Substitutions in an antibody Fv against a SnoaL-like protein

The target is a SnoaL-like domain-containing protein from Pseudomonadota: MTDSNPRHALYELACRYAQAVDRRDWPRLTALFTPDANLAGPGFRFDDRDAIVAGMRVIERYEATQHHVHNQLVTLDGGEADVETYGVACHVYVRDGVKRKLDWGLRYRDRCVFDSGTWRFAARTLHVDWAQDLPLEG

The starting heavy and light variable domains are: VH: QVQLQESGAGLVKPSETLSLTCGVAGGSDMSDEWSWIRQPPGKGLEWIGEISKGELRPYNPSLKSRVTISVDTSKSQFSLKLSSVTAADTAVYYCARVLDEDPPGGSFEYWGQGTLVTVSS VL: DIQMTQSPSILSASVGDRVTITCRASQSFSNFIAWYQQKPGKAPTLVIYDTTKLKSGVPSRFSGTESGTEFTLTISSLQPDDFATYYCQQENIFASTFGQGTKLEIK

A model of the two together, with the target as the first chain:
């Protein structure tokens, strides 16, 4: 069907990544990447889909996470897209009996490909612009 | 107390694979978090990568996908392989155990004594 | 890339001095800062973890503090055993980064 706007579909791809990670739904996260995809960030890199999903399991150390998907810019080129997505990743944990929240202000820079009727990440780069770690009341 | 001991060949030829093993003693569970760190002679410390419960964790991108870290629970060992080495990979290599504390910070509580690996023709 | 910049690179001091070593992160990802002491020919040993907590067996003259992206290791009254190289380390969620080191040597 042609009523799927590529920009809307790419926004939803970013949202599906956030949901999969936050729910620890690793099979759904796997489905969002091409087999040879890479994921990179400050001081780290994963070089294929299996490594990406295995590595993302580090967030299981946190009691809860929320990945917020905000403004996005898309450049389309046929079956490929360059996507920049702004967001915040929130990580809740306990230290010395105190609940804390570690927040990363993020920009994702993605290369996405249209594959088998859906958009997938071929490359995702995480840029952390700032971080804050504060007590979480309540 | 946890004791860590690195072992492997101390001399590796360029373009070959550096291979090291860390033996773990002192009752530590192999499902703990483990790391490799290296130090070129006269230089500072460089983190290589980490492994937990046999699952590969992220690695230092300066090493580009040349790093493989694995665990063998039947031998109480974990290992490092670094492919396609050059003289720049000459260093003392340390294995370390990540501090078992809650929060999720990654400090290195126990270190092996280190082993020098020289990459030379 | 994450960089941890230590200052000074070399610190000359006398026994009894109060010394301060500073570590600045190019970006702060968390408040999980560790400090390590390394003597020549030996593996590093953990001194401070979680920014301010002393590792068991470390003398109370060692302390760690933070302000924004700047972290400090202080030795309140330097002893002969404290001459060594010190490294700071920050972990983000996925990766660890060390400072380049500060050599603390006798004046």
């Amino acid at each position: 069907m042609t009523d799927s706007n590529p920009r809307h579909a790419l926004y939803e791809l970013a949202c599906r990544y956030a949901q999969a990670v936050d729910r620890r739904d690793w099979p759904r996260l796997t489905a969002l990447f091409t087999p040879d995809a890479n994921l990179a960030g400050p001081g780290f890199r994963f070089d294929d889909r299996d490594a990406i999903v295995a590595g993302m399991r580090v967030i299981e150390r946190y009691e809860a996470t929320q990945h917020h998907v905000h403004n996005q810019l898309v450049t389309l080129d046929g079956g490929e897209a360059d996507v920049e997505t702004y967001g915040v990743a929130c990580h809740v944990y306990v230290r010395d009996g105190v609940k804390r929240k570690l927040d990363w202000g993020l920009r994702y820079r993605d290369r996405c490909v249209f594959d088998s009727g859906t958009w997938r990440f071929a490359a995702r780069t995480l840029h952390v612009d700032w971080a804050q770690d504060l007590p979480l009341e309540g | 107390q946890v004791q860590l001991q690195e072992s492997g060949a101390g001399l590796v030829k360029p373009s070959e694979t550096l291979s090291l093993t860390c033996g773990v003693a002192g009752g530590s569970d192999m499902s703990d978090e483990w790391s490799w760190i290296r130090q070129p002679p006269g230089k500072g410390l460089e983190w290589i990568g980490e492994i937990s419960k046999g699952e590969l964790r992220p690695y230092n991108p300066s090493l580009k996908s040349r790093v493989t870290i694995s665990v063998d629970t039947s031998k109480s060992q974990f290992s490092l392989k670094l492919s396609s080495v050059t003289a720049a990979d000459t260093a003392v290599y340390y294995c370390a155990r990540v501090l078992d504390e809650d929060p999720p910070g990654g400090s290195f509580e126990y270190w092996g004594q280190g082993t020098l690996v020289t990459v030379s023709s | 890339d994450i960089q941890m910049t230590q200052s000074p690179s070399i610190l000359s001091a006398s026994v009894g001095d109060r010394v301060t070593i500073t570590c600045r992160a190019s970006q702060s990802f968390s408040n999980f800062i560790a400090w390590y002491q390394q003597k020549p020919g030996k593996a590093p040993t953990l001194v401070i973890y979680d920014t301010t907590k002393l590792k068991s067996g470390v003398p109370s003259r060692f302390s760690g503090t933070e302000s924004g992206t700047e972290f400090t290791l202080t030795i309140s009254s330097l002893q002969p055993d404290d001459f060594a190289t010190y490294y700071c380390q920050q972990e983000n969620i996925f990766a660890s980064t060390f400072g380049q080191g500060t050599k603390l040597e006798i004046k």

The site includes a helical stretch of the target from Ala54 to Arg61, hydrophobic strand residues such as Phe44, Phe46, Tyr93 and Trp104, and the charged neighbours Arg95 and Asp96. Antibody residues are marked heavy or light and numbered sequentially along each chain. Every binding outcome here comes from assessing the interface of a predicted structure, so neither structures nor outcomes are measured. Each round starts from, and is compared with, the best design so far, called the parent.

Problem 1. What does heavy Arg57Lys, in CDR-H2, do to the complex?

Solution. The modelled interface is about as good as before, and the parent stays. The arginine rests against target Val58, whereas lysine only grazes Val58 and Phe46. Light Ile93 picks up contact with target Val58, which may offset losses elsewhere, including the salt bridge from heavy Glu55 to target Arg57.

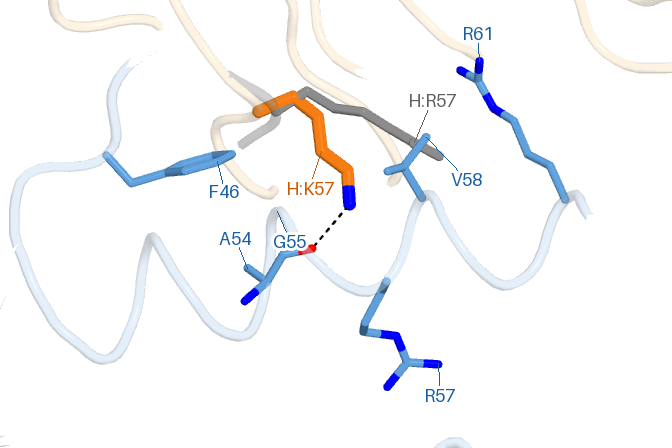
Heavy Arg57Lys, with the old side chain gray, the new one orange and target residues, including Phe46 and Val58, blue. Throughout, dashed lines are the polar contacts of just the one model drawn; the discussion ignores those that don't recur across predictions.

Problem 2. How does the neighbouring substitution heavy Leu56Ile fare?

Solution. It is predicted to bind better and becomes the parent. Leucine hardly reaches target Ala54 and Gly55, while isoleucine packs against both, as well as Arg57 and Val58. Branching nearer the backbone may suit this helix. Heavy Tyr59 also gains a hydrogen bond to target Arg45, although heavy Glu55 loses its salt bridge.

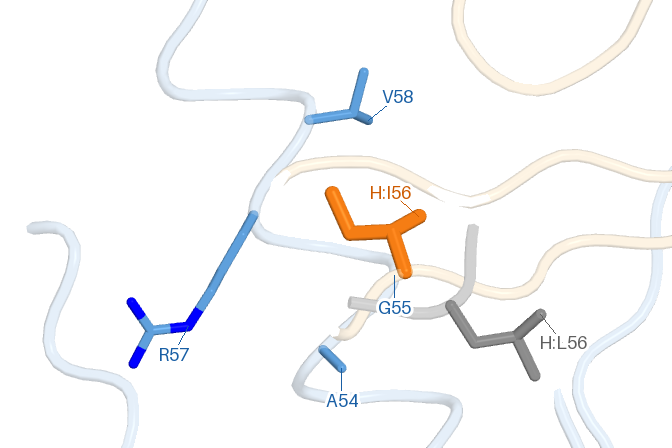
Heavy Leu56Ile beside target Ala54, Gly55, Arg57 and Val58.

Problem 3. What follows from heavy Glu33Trp/Asp102Asn, in CDR-H1 and CDR-H3?

Solution. The pair is predicted to destabilize the complex and is dropped. Tryptophan lies against target Arg61 but cannot form glutamate's salt bridge, and heavy position 102 remains peripheral. Losing the charge pair is a plausible cause, though heavy Tyr59 also loses its hydrogen bonding to target Arg45, and neither substitution is tested alone.

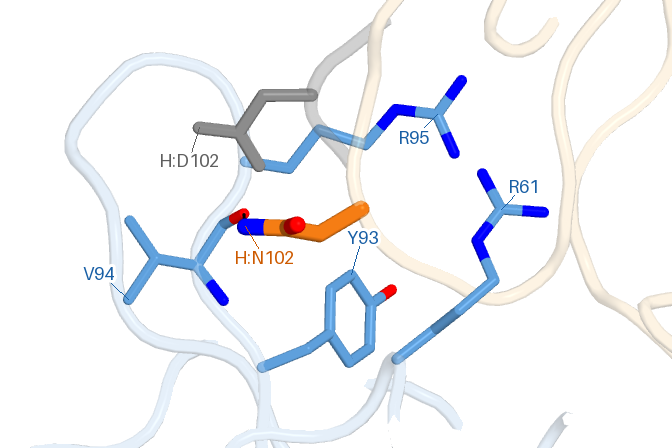
Heavy Asp102Asn near target Arg61, Val94 and Arg95.

Problem 4. What is the effect of light Phe29Trp, in CDR-L1?

Solution. Predicted binding is far worse, so the parent stands. Phenylalanine fits among target Pro42, Trp104 and Val128, with its backbone hydrogen-bonded to Trp104. The variant cannot be placed reliably on the target, leaving its contacts unknown. The larger ring may simply not fit.

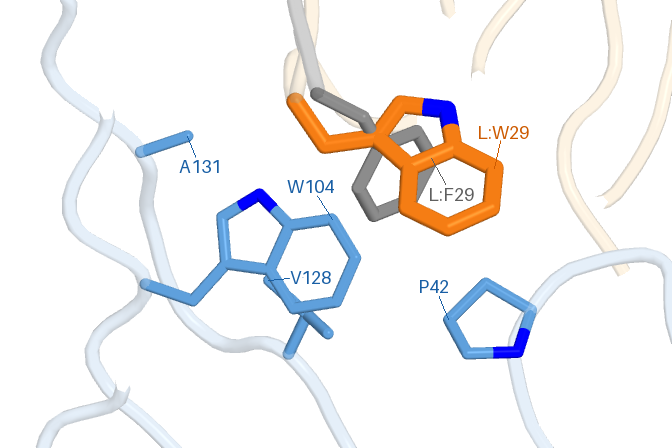
Light Phe29Trp with target Pro42, Trp104 and Val128.

Problem 5. How does light Phe94Met, in CDR-L3, compare with the parent?

Solution. The modelled interface deteriorates sharply, and the substitution is discarded. Phenylalanine occupies a hydrophobic patch formed by target Phe44, Phe46, Met56 and Val58. With methionine, no dependable arrangement of the complex emerges, suggesting that a flexible nonpolar chain is a poor stand-in for the flat ring.

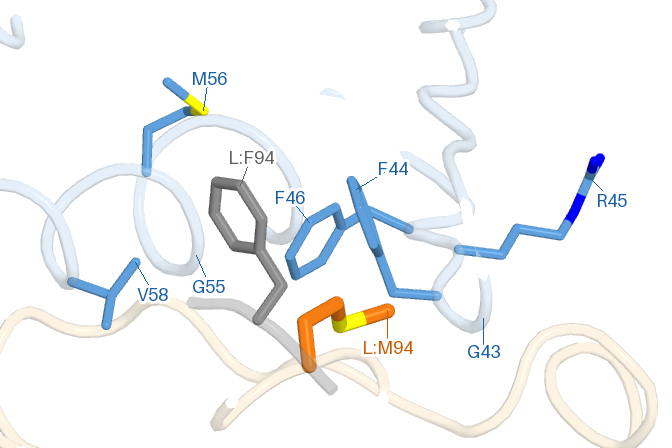
Light Phe94Met, laid onto the parent's pose, with target Phe44, Phe46, Met56 and Val58.

Problem 6. What happens with heavy Pro58Leu/Pro103Lys, in CDR-H2 and CDR-H3?

Solution. Together they are predicted to stabilize the complex, and both are carried forward. Heavy Leu58 keeps proline's contact with target Phe46 and extends to Gly55 and Val58. Heavy Lys103 trades packing against target Tyr93 for a salt bridge with Asp96, while lying against the similarly charged Arg95. Wider hydrophobic contact, the new charge pair or the restored salt bridge of heavy Glu55 could each contribute.

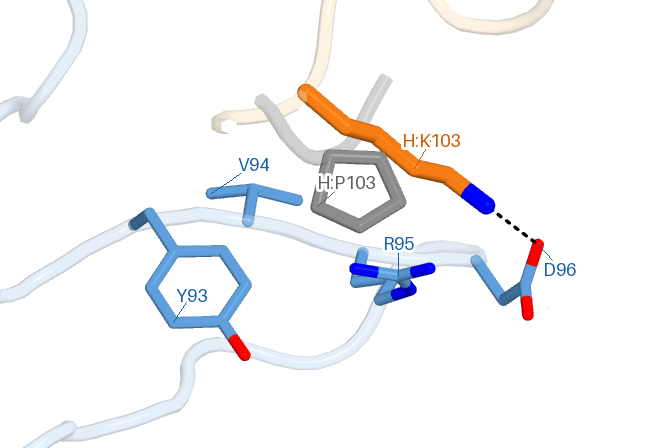
Heavy Pro103Lys beside target Tyr93, Arg95 and Asp96.

Problem 7. What comes of heavy Ile56Met/Leu58Ile, both in CDR-H2?

Solution. This variant is predicted to bind worse and is set aside. Methionine preserves contact with target Arg57 and Val58, but heavy Ile58 holds only target Phe46, giving up Gly55 and Val58. Leucine's reach to the helix may matter, although the methionine could share responsibility.

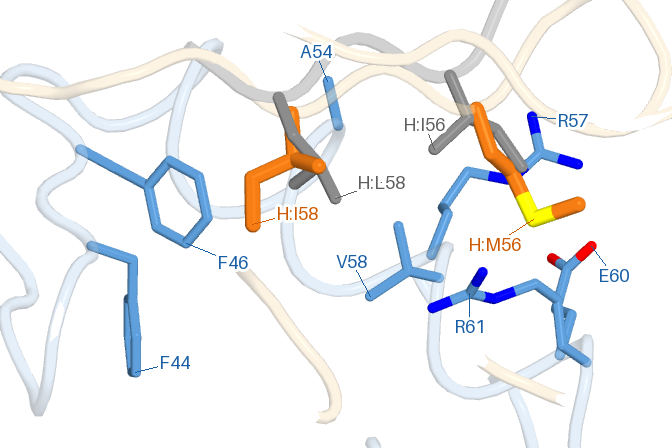
Heavy Ile56Met/Leu58Ile with target Phe46, Arg57 and Val58.

Problem 8. How does the complex respond to light Ile93Phe, in CDR-L3?

Solution. The modelled interface deteriorates, so isoleucine stays. Both side chains meet target Tyr62, His91 and Trp104, so the local contacts do not explain the result. Light Gln27 and Asn31 lose hydrogen bonds to the target backbone at Val128 and Asp133, perhaps because the bulkier ring displaces the light chain.

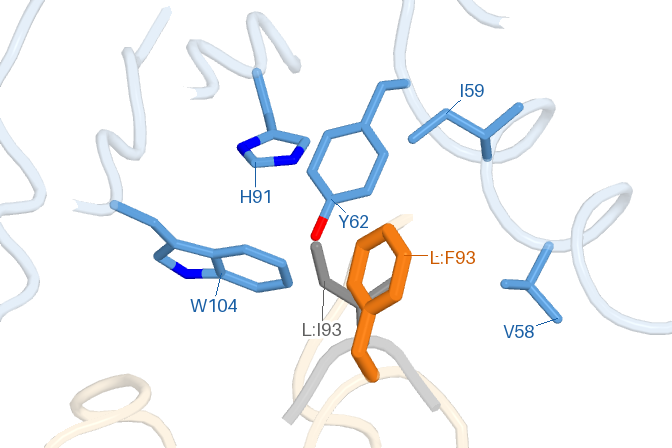
Light Ile93Phe among target Tyr62, His91 and Trp104.

Problem 9. What does light Phe29Leu do in CDR-L1?

Solution. It is predicted to stabilize the complex and joins the parent. Leucine retains the packing with target Pro42, Trp104 and Val128 and the backbone hydrogen bond to Trp104. Farther away, heavy Arg57 gains a backbone hydrogen bond to target Ala54, while light Asn31 loses its bond to target Asp133. Taken with the tryptophan result, this suggests a tight space that holds a smaller hydrophobic group more comfortably.

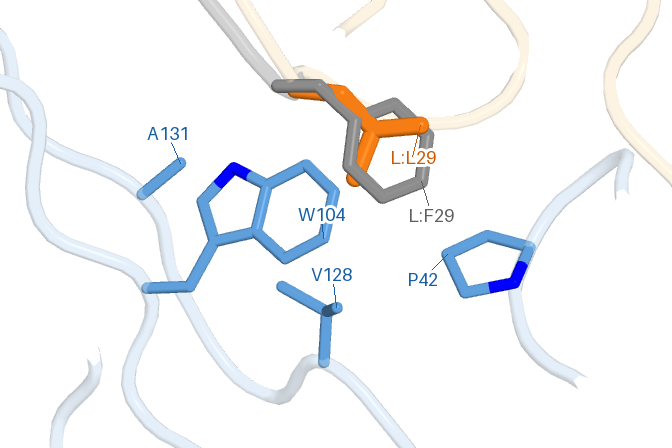
Light Phe29Leu with target Pro42, Trp104 and Val128.

Problem 10. How does heavy Ser52Asn/Pro104Ala, in CDR-H2 and CDR-H3, fare?

Solution. The pair is predicted to bind worse and is not kept. Heavy position 52 only brushes target Arg61 either way, and alanine, like proline, touches target Tyr62 and Tyr93. These contacts offer little explanation. Removing proline may loosen the loop, and the bond from heavy Arg57 to target Ala54 also disappears.

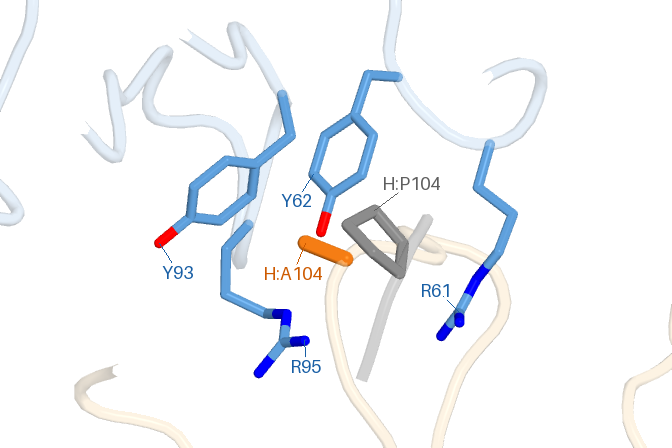
Heavy Pro104Ala near target Arg61, Tyr62 and Tyr93.

Problem 11. What results from light Leu29Phe/Phe94His, in CDR-L1 and CDR-L3?

Solution. A large destabilization is predicted, and the parent is retained. Light position 29 keeps its contacts, but histidine holds only target Phe44 and Val58, losing Phe46, Met56 and Trp104. Undoing round 9 probably costs something, yet the size of the drop suggests that a smaller, polar ring also suits this hydrophobic patch poorly.

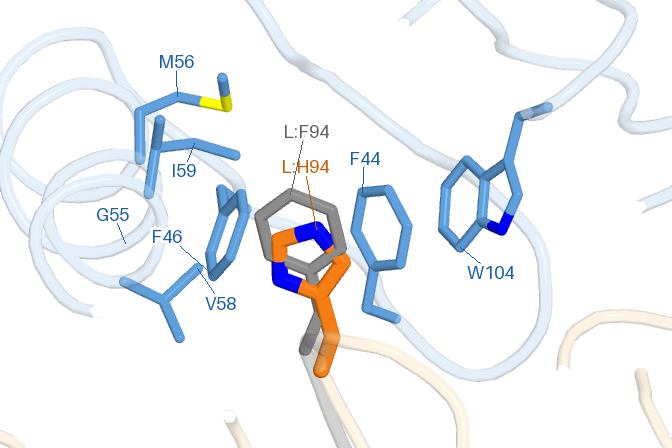
Light Phe94His with target Phe44, Phe46, Met56, Val58 and Trp104.

Problem 12. What is the effect of light Gln27Phe, in CDR-L1?

Solution. The variant is predicted to bind worse, so glutamine remains. Its hydrogen bond to the backbone of target Val128 gives way to ring packing against Val128, Asp129 and Trp130. The added surface apparently fails to repay the lost bond and the accompanying losses between CDR-H2 and the target helix.

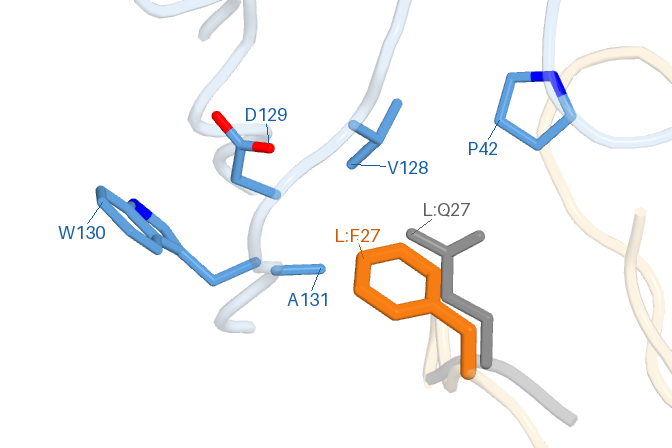
Light Gln27Phe beside target Val128, Asp129 and Trp130.

Problem 13. What happens with light Asn31Arg/Asp50Lys, in CDR-L1 and CDR-L2?

Solution. The modelled interface improves, and this variant becomes the parent. Both original residues scarcely touch the target. Light Lys50 now lies along target Arg95 and forms a salt bridge with Asp96, while light Arg31 approaches target Arg100. Each thus sits near a like charge, a cost that the salt bridge and other gains may outweigh. Heavy Arg57 now hydrogen-bonds to the backbone of target Arg57, and the backbone of heavy Asp102 bonds to target Arg95, although heavy Ile56 loses its helix packing. The two substitutions cannot be credited separately.

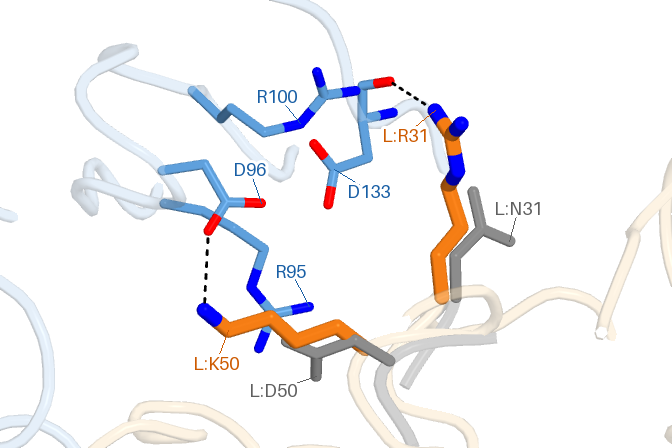
Light Asn31Arg/Asp50Lys with target Arg95, Asp96, Arg100 and Asp133.

Problem 14. How does heavy Pro104Met/light Phe94Leu, in CDR-H3 and CDR-L3, compare with the parent?

Solution. It is predicted to bind far worse and is discarded. Methionine still packs against target Arg61, Tyr62 and Tyr93, but the backbone hydrogen bond that proline makes to Arg61 in this parent is gone. Leucine keeps target Phe44 and Val58 while losing Phe46, Met56, Ile59 and Trp104. Either change could account for much of the decline.

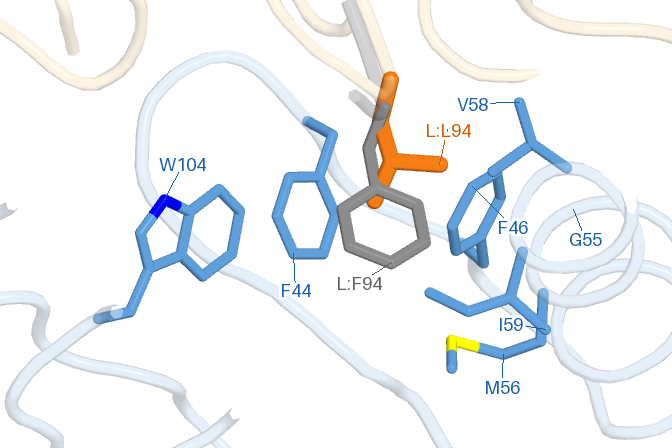
Light Phe94Leu with target Phe44, Phe46, Met56, Val58, Ile59 and Trp104.

Problem 15. What follows from heavy Pro104Ala/Gly105Ala, in CDR-H3?

Solution. The modelled interface deteriorates greatly, and neither substitution is kept. Heavy Ala104 retains target Tyr62 and Tyr93 but loses both packing and hydrogen bonding with Arg61. Heavy position 105 goes from skimming target Arg61 and Arg95 to having no consistent contact. Proline and glycine both have unusual backbone preferences, so either replacement might reshape the loop.

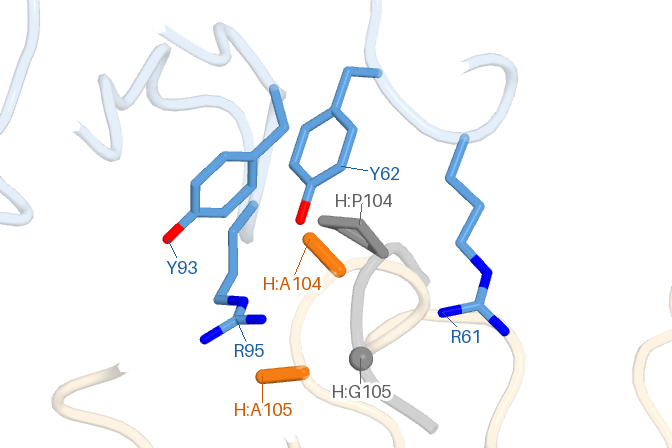
Heavy Pro104Ala/Gly105Ala near target Arg61, Tyr62, Tyr93 and Arg95.

Problem 16. What does heavy Pro104Ala do alone?

Solution. It is predicted to destabilize the complex severely, so proline stays. The contacts with target Arg61 vanish again, as do the hydrogen bonds from heavy Arg57 and Asp102 to the target. A large loss therefore needs no change at heavy Gly105. Proline probably holds the loop in a shape that supports these bonds. The milder decline in round 10 may reflect a parent that had yet to form them.

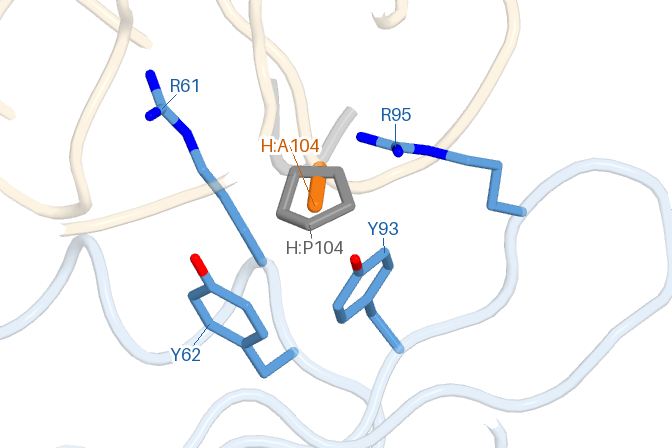
Heavy Pro104Ala with target Arg61, Tyr62, Tyr93 and Arg95.

The best design overall comes from round 13 and carries heavy Leu56Ile/Pro58Leu/Pro103Lys and light Phe29Leu/Asn31Arg/Asp50Lys. It is predicted to bind far better than the starting antibody, and its interface is modelled with confidence.

Its sequence is: VH: QVQLQESGAGLVKPSETLSLTCGVAGGSDMSDEWSWIRQPPGKGLEWIGEISKGEIRLYNPSLKSRVTISVDTSKSQFSLKLSSVTAADTAVYYCARVLDEDKPGGSFEYWGQGTLVTVSS VL: DIQMTQSPSILSASVGDRVTITCRASQSLSRFIAWYQQKPGKAPTLVIYKTTKLKSGVPSRFSGTESGTEFTLTISSLQPDDFATYYCQQENIFASTFGQGTKLEIK

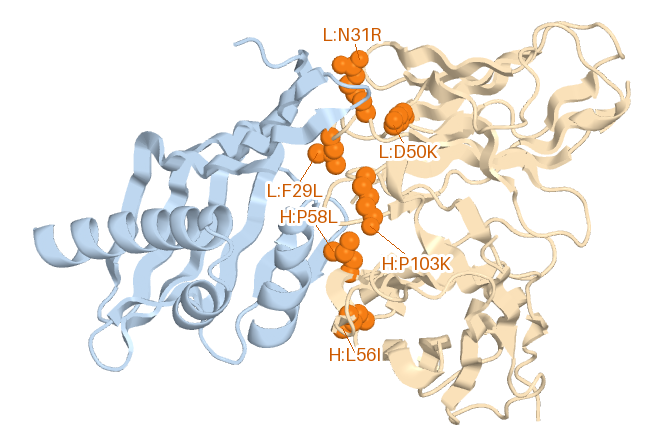
The whole final complex, with the target pale blue, the antibody pale orange and side chains that differ from the start as orange spheres.

Against this target, the predictions favor a closely fitted hydrophobic centre. That means phenylalanine at light 94 for the patch around target Phe44, Phe46 and Val58, with isoleucine at light 93 and leucine at light 29 against target Trp104. They also favor proline at heavy 104 beside target Arg61, Tyr62 and Tyr93. Leucine at heavy 58 appears useful for spanning target Phe46 and Val58, though it is tested only in pairs. Heavy Ile56 and Lys103 arrive in favorable rounds but are not among the main final contacts.

Around that centre, the favored design supplies polar partners: heavy Glu33, heavy Glu50 and light Glu91 for target Arg61, light Lys50 and Lys53 for target Asp96, and light Gln27 for the backbone of target Val128. The predictions argue against bulkier rings at light 29 or 93, nonaromatic or polar replacements at light 94, removing the proline at heavy 104, and trading a hydrogen bond or salt bridge for aromatic bulk.